Client: The site on my target, a tail assembly chaperone from Caudoviricetes, is largely helical, with leucines and tyrosines lying among charged and polar groups. How does a nanobody cover the greasy parts without burying polar atoms that then lack a partner?

The target sequence is: MLDLAKIAVDPKLSQEGVWAEFWGGRFLLARRGPAYQARLGELYLEKKDLIKSDTKEGTEALMEIYQRSFADTVLLNWEGVSDEGVEIEFSPEAAFKVLSDPRLAELTTFLEQFSLNHSNYREAAEAEVADNVKSTAVS

The starting nanobody, numbered sequentially along its chain, is: QVQLQESGGGLVQAGGSLRLSCAASGSTSGIELMGWYRQAPGKQRELVAVILAGNKFYADSVKGRFTISRDNAKNTVYLQMDSLRPEDTAVYYCNAFEPIGGGYLYWGQGTQVTVSS

Consultant: All the structures and binding effects here are computed predictions, not measurements. At the start, binder Leu33, Val50, Leu52, Phe57, Phe97 and Pro99 cover a patch around target Tyr44 and Tyr66. Binder Glu32 forms a salt bridge with target Arg32, as does binder framework Arg45 with target Asp54. Each variant is made from the running best and compared with it.

Client: Does P99Q, in CDR3, weaken or strengthen the grip on the target?

Consultant: It is predicted to weaken it. Binder Pro99 rests against target Tyr66, and the variant has no reliable pose. Glutamine frees a backbone that proline restrains, but there are no contacts to show whether that matters.

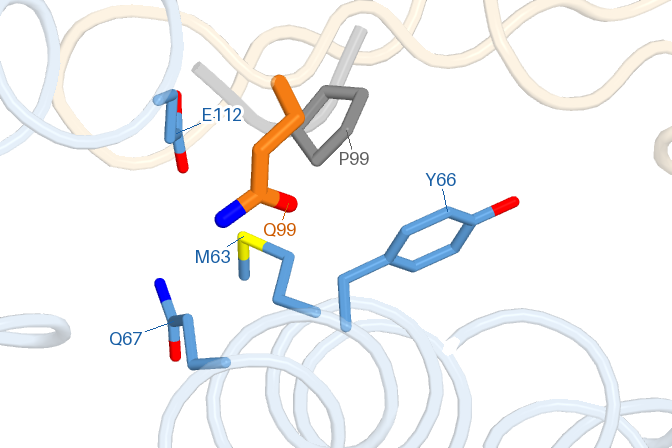
P99Q laid onto the earlier pose near target Met63 and Tyr66, with the old side chain gray, the new one orange and target residues blue. Dashes in these pictures mark polar contacts in a single prediction; a bond that most other predictions lack is treated as absent in the text.

Client: Would the G101Y variant bind less well than the running best?

Consultant: No, it should bind about as well, so it is not kept. Gly101 in CDR3 only grazes target Ala105, Thr108, Thr109 and Glu112. Tyrosine settles against Ala105, and binder Pro99 reaches target Met63, yet the added contact brings no clear benefit.

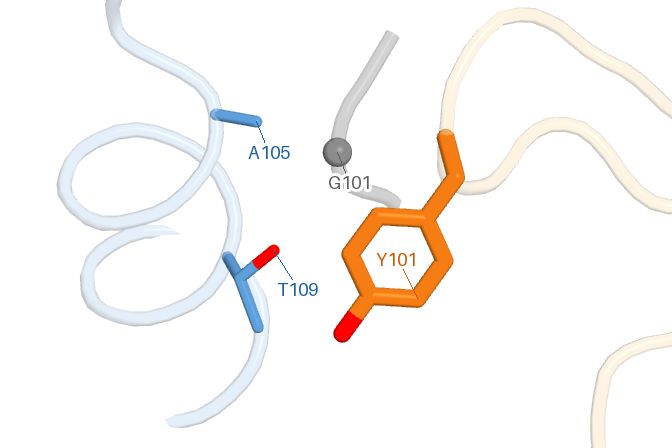
G101Y with target Ala105 and Thr109.

Client: Give a verdict on L105T: tighter, looser or the same?

Consultant: About the same in the prediction, and the starting design stays. Leu105 in CDR3 merely brushes target Thr59 and Leu62, and the smaller threonine makes no lasting contact. The leucine apparently contributes little.

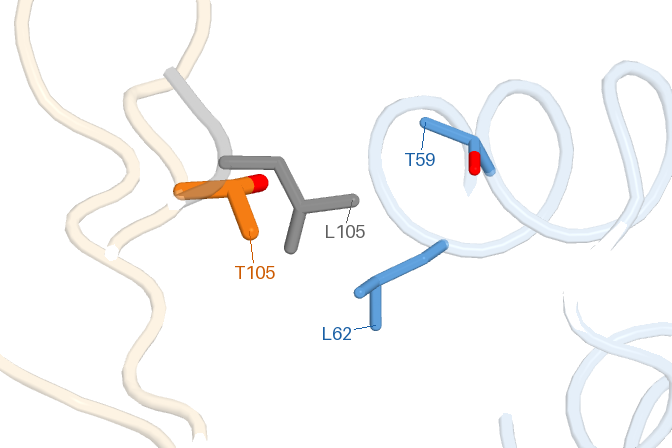
L105T with target Thr59 and Leu62.

Client: What does L105F do to affinity?

Consultant: It reduces the predicted affinity. Leucine's light touch on target Thr59 and Leu62 gives way to a complex that cannot be placed with confidence. A rigid aromatic ring may fit this spot poorly.

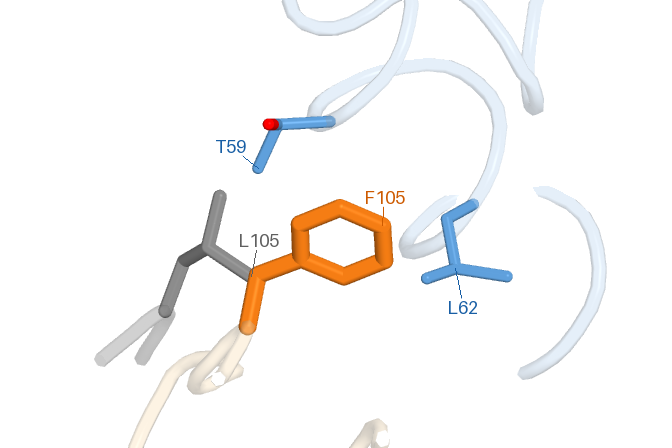
L105F with target Thr59 and Leu62.

Client: Does N55H+P99Q+L105R weaken or strengthen the grip?

Consultant: It strengthens the modelled grip greatly and becomes the running best. In CDR2, Asn55 hardly reaches target Gln37, whereas His55 hydrogen-bonds to that residue's backbone and lies against target Gly41. Binder Arg105 replaces leucine's faint contacts with hydrogen bonds to target Thr59 and the Ile51 backbone, and binder Gln99 keeps proline's contact with target Tyr66.

Elsewhere, the binder's Gly30 backbone bonds to target Arg32 and its framework Tyr37 to the target's Lys52 backbone, while binder Leu52 leaves Tyr66. The new polar pairings plausibly help, but no single mutation can take the credit, and P99Q alone is unfavorable.

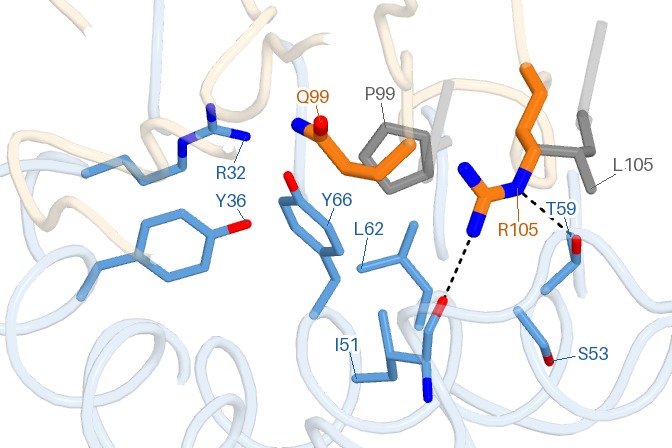
P99Q and L105R with target Ile51, Thr59, Leu62 and Tyr66.

Client: Would the I100N variant bind less well than the running best?

Consultant: Yes, it is expected to bind far less well. Ile100 in CDR3 leans on target Glu112, and asparagine leaves no dependable pose. Even glutamate has a hydrocarbon stem, which may suit isoleucine better than a polar amide.

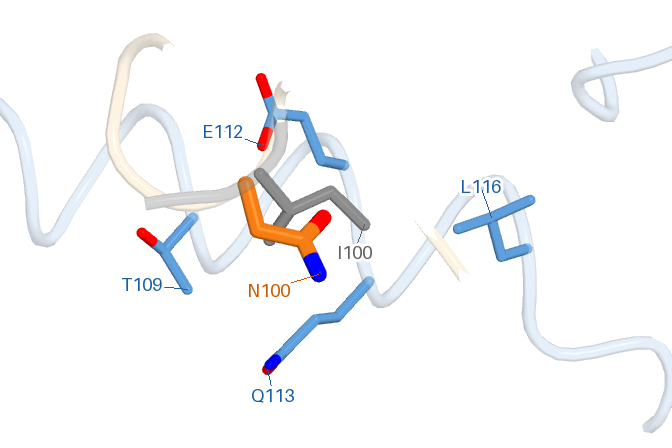
I100N with target Thr109, Glu112, Gln113 and Leu116.

Client: Is binding tighter, looser or the same with F97W?

Consultant: Looser, by prediction. Phe97 in CDR3 sits against target Leu62, Met63 and Tyr66. Tryptophan keeps these and adds Thr59, but binder Tyr37, His55 and Arg105 lose their hydrogen bonds to target Lys52, Gln37 and Thr59, respectively. The larger ring may nudge those partners apart, outweighing the contacts gained.

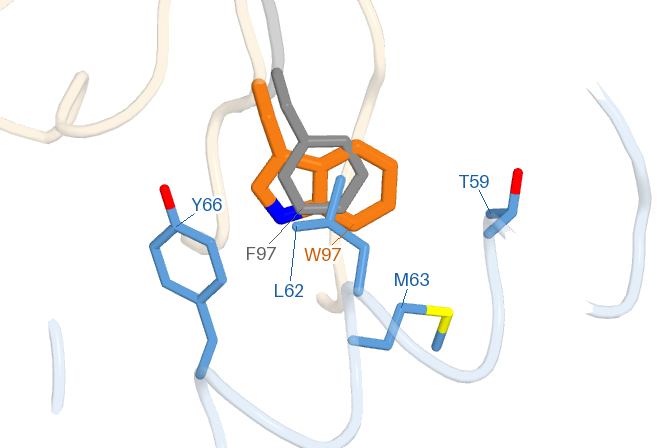
F97W with target Thr59, Leu62, Met63 and Tyr66.

Client: What does E32Y+F97L+Q99N do to affinity?

Consultant: It sharply reduces the computed affinity and leaves no trustworthy pose. Glu32 in CDR1 pairs with target Arg32 and hydrogen-bonds to target Gln37, and tyrosine removes its charge. The other mutations shrink side chains that meet target Tyr66. Any of these could be responsible.

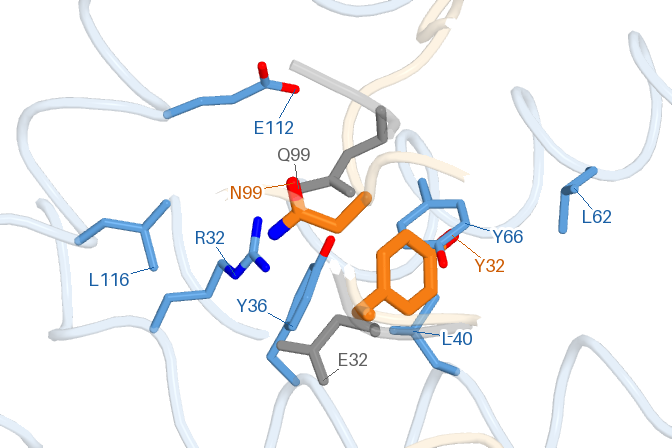
E32Y and Q99N laid onto the earlier pose, with target Arg32, Leu40 and Tyr66.

Client: Does Y104T weaken or strengthen the grip?

Consultant: It strengthens the predicted grip and is carried forward. Neither tyrosine nor threonine at this CDR3 position touches the target steadily, and binder Tyr37 loses its bond to the target's Lys52 backbone. The contacts do not explain the gain.

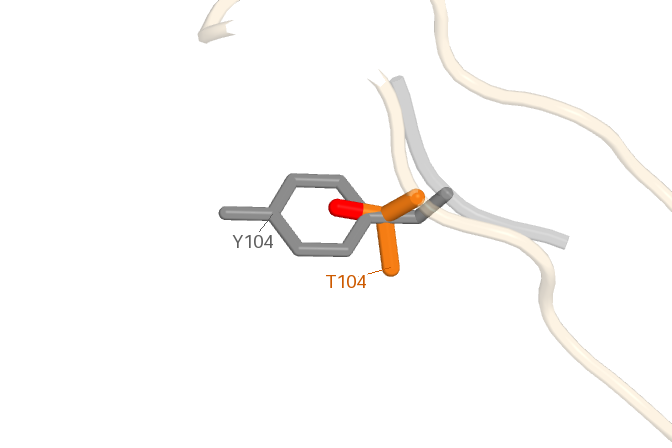
Y104T, with no target residue near enough to draw.

Client: Would the I100L variant bind less well than the running best?

Consultant: Yes, less well as modelled. Isoleucine touches target Thr109 and Glu112, while leucine keeps only Glu112. Hydrogen bonds appear from the binder's Leu33 backbone and Tyr37, but do not compensate. Since the two side chains are isomers, shape seems to matter here as well as greasiness.

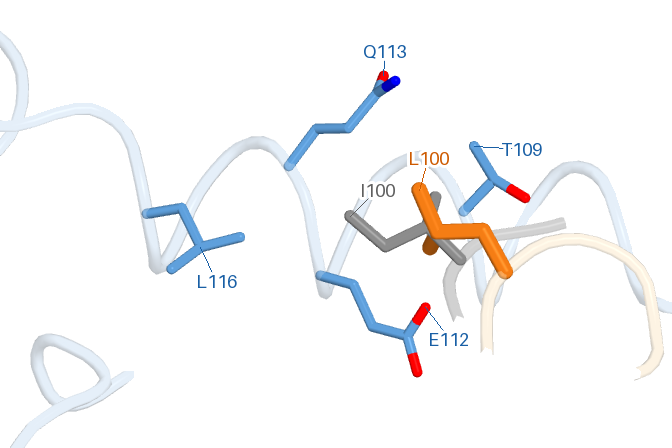
I100L with target Thr109, Glu112, Gln113 and Leu116.

Client: What is the verdict on G30N: tighter, looser or the same?

Consultant: Much looser, the prediction says. The backbone of Gly30 in CDR1 hydrogen-bonds to target Arg32. Asparagine loses that bond and only skims target Leu116, and binder Glu32 comes off target Leu40. Glycine may allow a loop shape that is harder to hold with a side chain present.

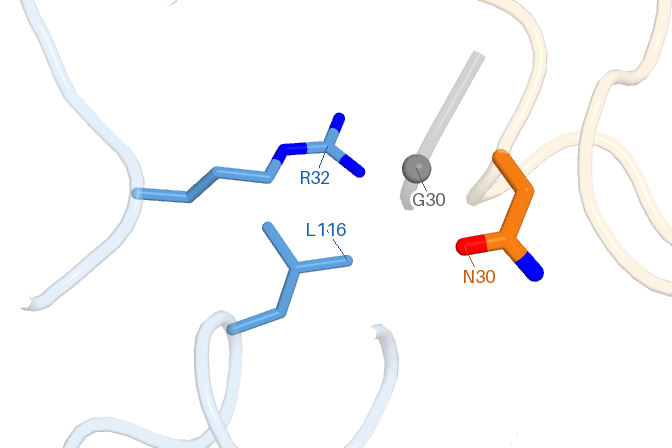
G30N with target Arg32 and Leu116.

Client: What does A53G do to affinity?

Consultant: It raises the predicted affinity, giving a new running best. Ala53 in CDR2 presses on target Gln37, which glycine scarcely touches. Binder Glu32 now lies against Gln37, binder Phe97 reaches target Thr59, and binder Tyr37 regains its bond to the target's Lys52 backbone. Removing a methyl group may let the surrounding surface seat better.

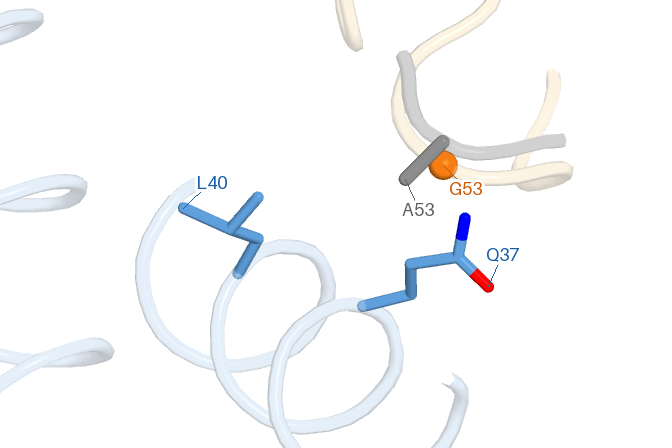
A53G with target Gln37 and Leu40.

Client: Does H55F+Q99P+R105L weaken or strengthen the grip?

Consultant: It greatly weakens the modelled grip. Binder Phe55 covers target Gly41, Tyr44 and Leu45 but lacks histidine's bond to the Gln37 backbone. Binder Leu105 touches target Leu62 in place of arginine's bond to Thr59, and binder Pro99 keeps target Tyr66 but not Met63. Binder Gly30 and Glu32 lose hydrogen bonds too. Extra greasy contact seems a poor exchange for these polar pairings, though the mutations cannot be judged separately.

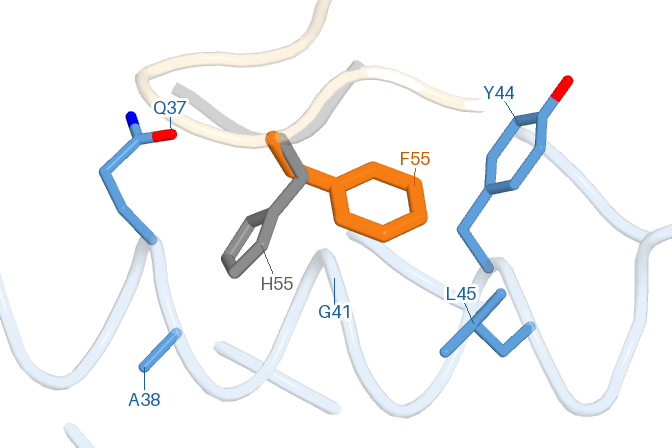
H55F with target Gln37, Gly41, Tyr44 and Leu45.

Client: Would L52V+G53Q+Q99S bind less well than the running best?

Consultant: Yes, far less well by prediction, with no convincing pose. Binder Leu52 covers target Leu40 and Tyr44, and binder Gln99 meets target Met63 and Tyr66. Both are shortened, while binder position 53 gains bulk beside target Gln37. Lost reach and crowding are both possible causes.

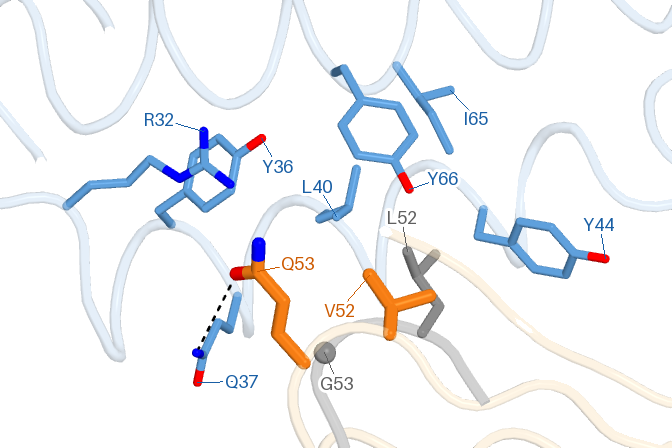
L52V and G53Q with target Gln37, Leu40 and Tyr44.

Client: Tighter, looser or the same for I100S?

Consultant: Much looser, as computed. Isoleucine lies along target Glu112 and Gln113, whereas the small, polar serine hardly reaches Glu112. Binder Gln99 gains a hydrogen bond to Glu112, but binder Gly30 loses its bond to target Arg32. Serine probably offers too little nonpolar surface for this helix.

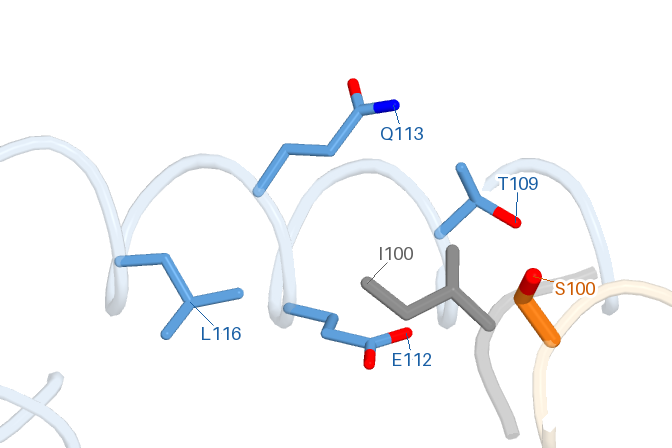
I100S with target Thr109, Glu112, Gln113 and Leu116.

Client: What does V50M+L52W+H55L do to affinity?

Consultant: It cuts the expected affinity severely, and the pose shifts. Binder position 50 moves from target Tyr44 to Leu62, position 52 from target Leu40 and Tyr44 to Tyr66, and position 55 from target Gln37 and Gly41 to Tyr36. A salt bridge forms between binder Asp60 and target Lys48, but binder Gly30 and Glu32 lose hydrogen bonds. The bulkier CDR2 may no longer fit its original seat.

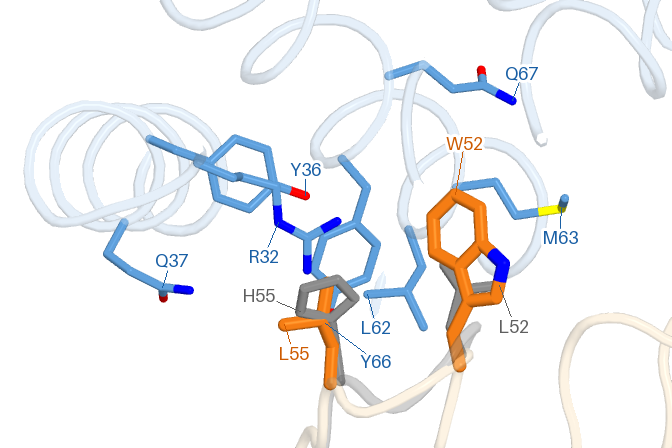
L52W and H55L, with the old binder laid onto the new pose, near target Tyr36, Gln37 and Tyr66.

Client: Does L52V alone weaken or strengthen the grip?

Consultant: It is predicted to weaken it. Valine touches target Leu40 and Tyr44 as leucine does, but binder His55 loses its bond to target Gln37, and binder Leu33 moves from target Leu62 to Tyr44. The shorter side chain may keep its contacts at its neighbors' expense.

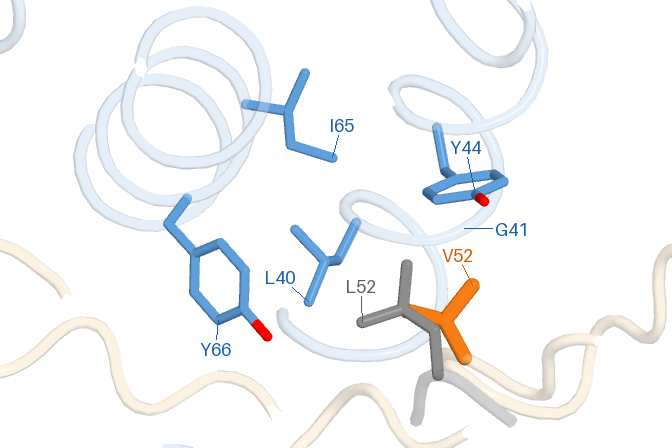
L52V with target Leu40 and Tyr44.

Client: Would the I100V variant bind less well than the running best?

Consultant: Yes, far less well in the prediction. Valine keeps isoleucine's contact with target Glu112 but loses Gln113. Shorter reach may contribute, although so small a change in contact does not fully explain so large a drop.

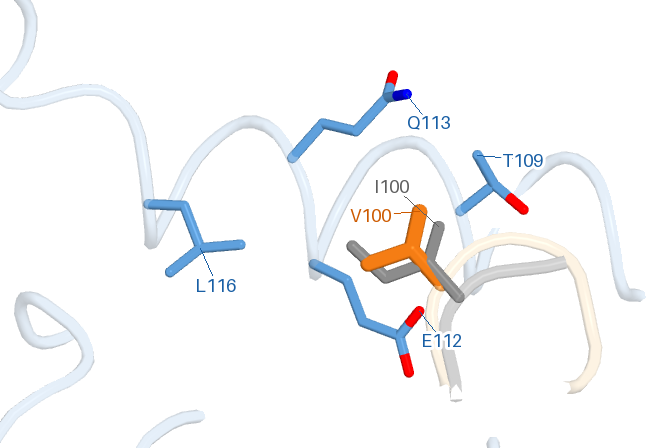
I100V with target Thr109, Glu112, Gln113 and Leu116.

Client: Which design is best overall?

Consultant: The one carrying A53G+N55H+P99Q+Y104T+L105R. It is predicted to bind far better than the start, with moderate confidence in its modelled interface.

Its sequence is: QVQLQESGGGLVQAGGSLRLSCAASGSTSGIELMGWYRQAPGKQRELVAVILGGHKFYADSVKGRFTISRDNAKNTVYLQMDSLRPEDTAVYYCNAFEQIGGGTRYWGQGTQVTVSS

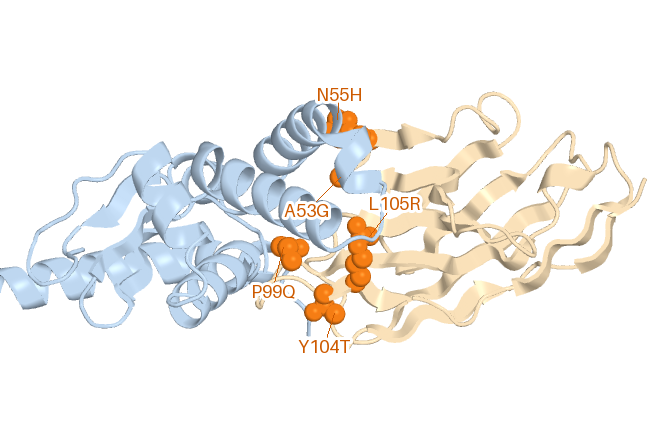
The whole final complex, with the target pale blue, the binder pale orange and side chains that differ from the start as orange spheres.

Client: What does this target want from a binder?

Consultant: The predictions favor a closely sized hydrophobic center. Binder Val50, Leu52 and Phe57 gather around target Tyr44, and binder Phe97 covers target Leu62, Met63 and Tyr66. Leucine does better than valine at 52, and phenylalanine better than tryptophan at 97. Against target Glu112 and Gln113, binder position 100 favors isoleucine over leucine, and strongly over valine, serine or asparagine.

Around that center, they favor polar partners: binder Glu32 and the Gly30 backbone for target Arg32, binder Arg45 for target Asp54, and binder Tyr37 for the target's Lys52 backbone. Binder His55 and Arg105 bond to the target's Gln37 backbone and Thr59, and are supported as a set with Gln99. Glycine is preferred at binder position 53, as is threonine at 104 for unexplained reasons.

The predictions argue against disturbing binder Gly30 or Ile100, crowding CDR2, or trading the surrounding hydrogen bonds for more greasy contact.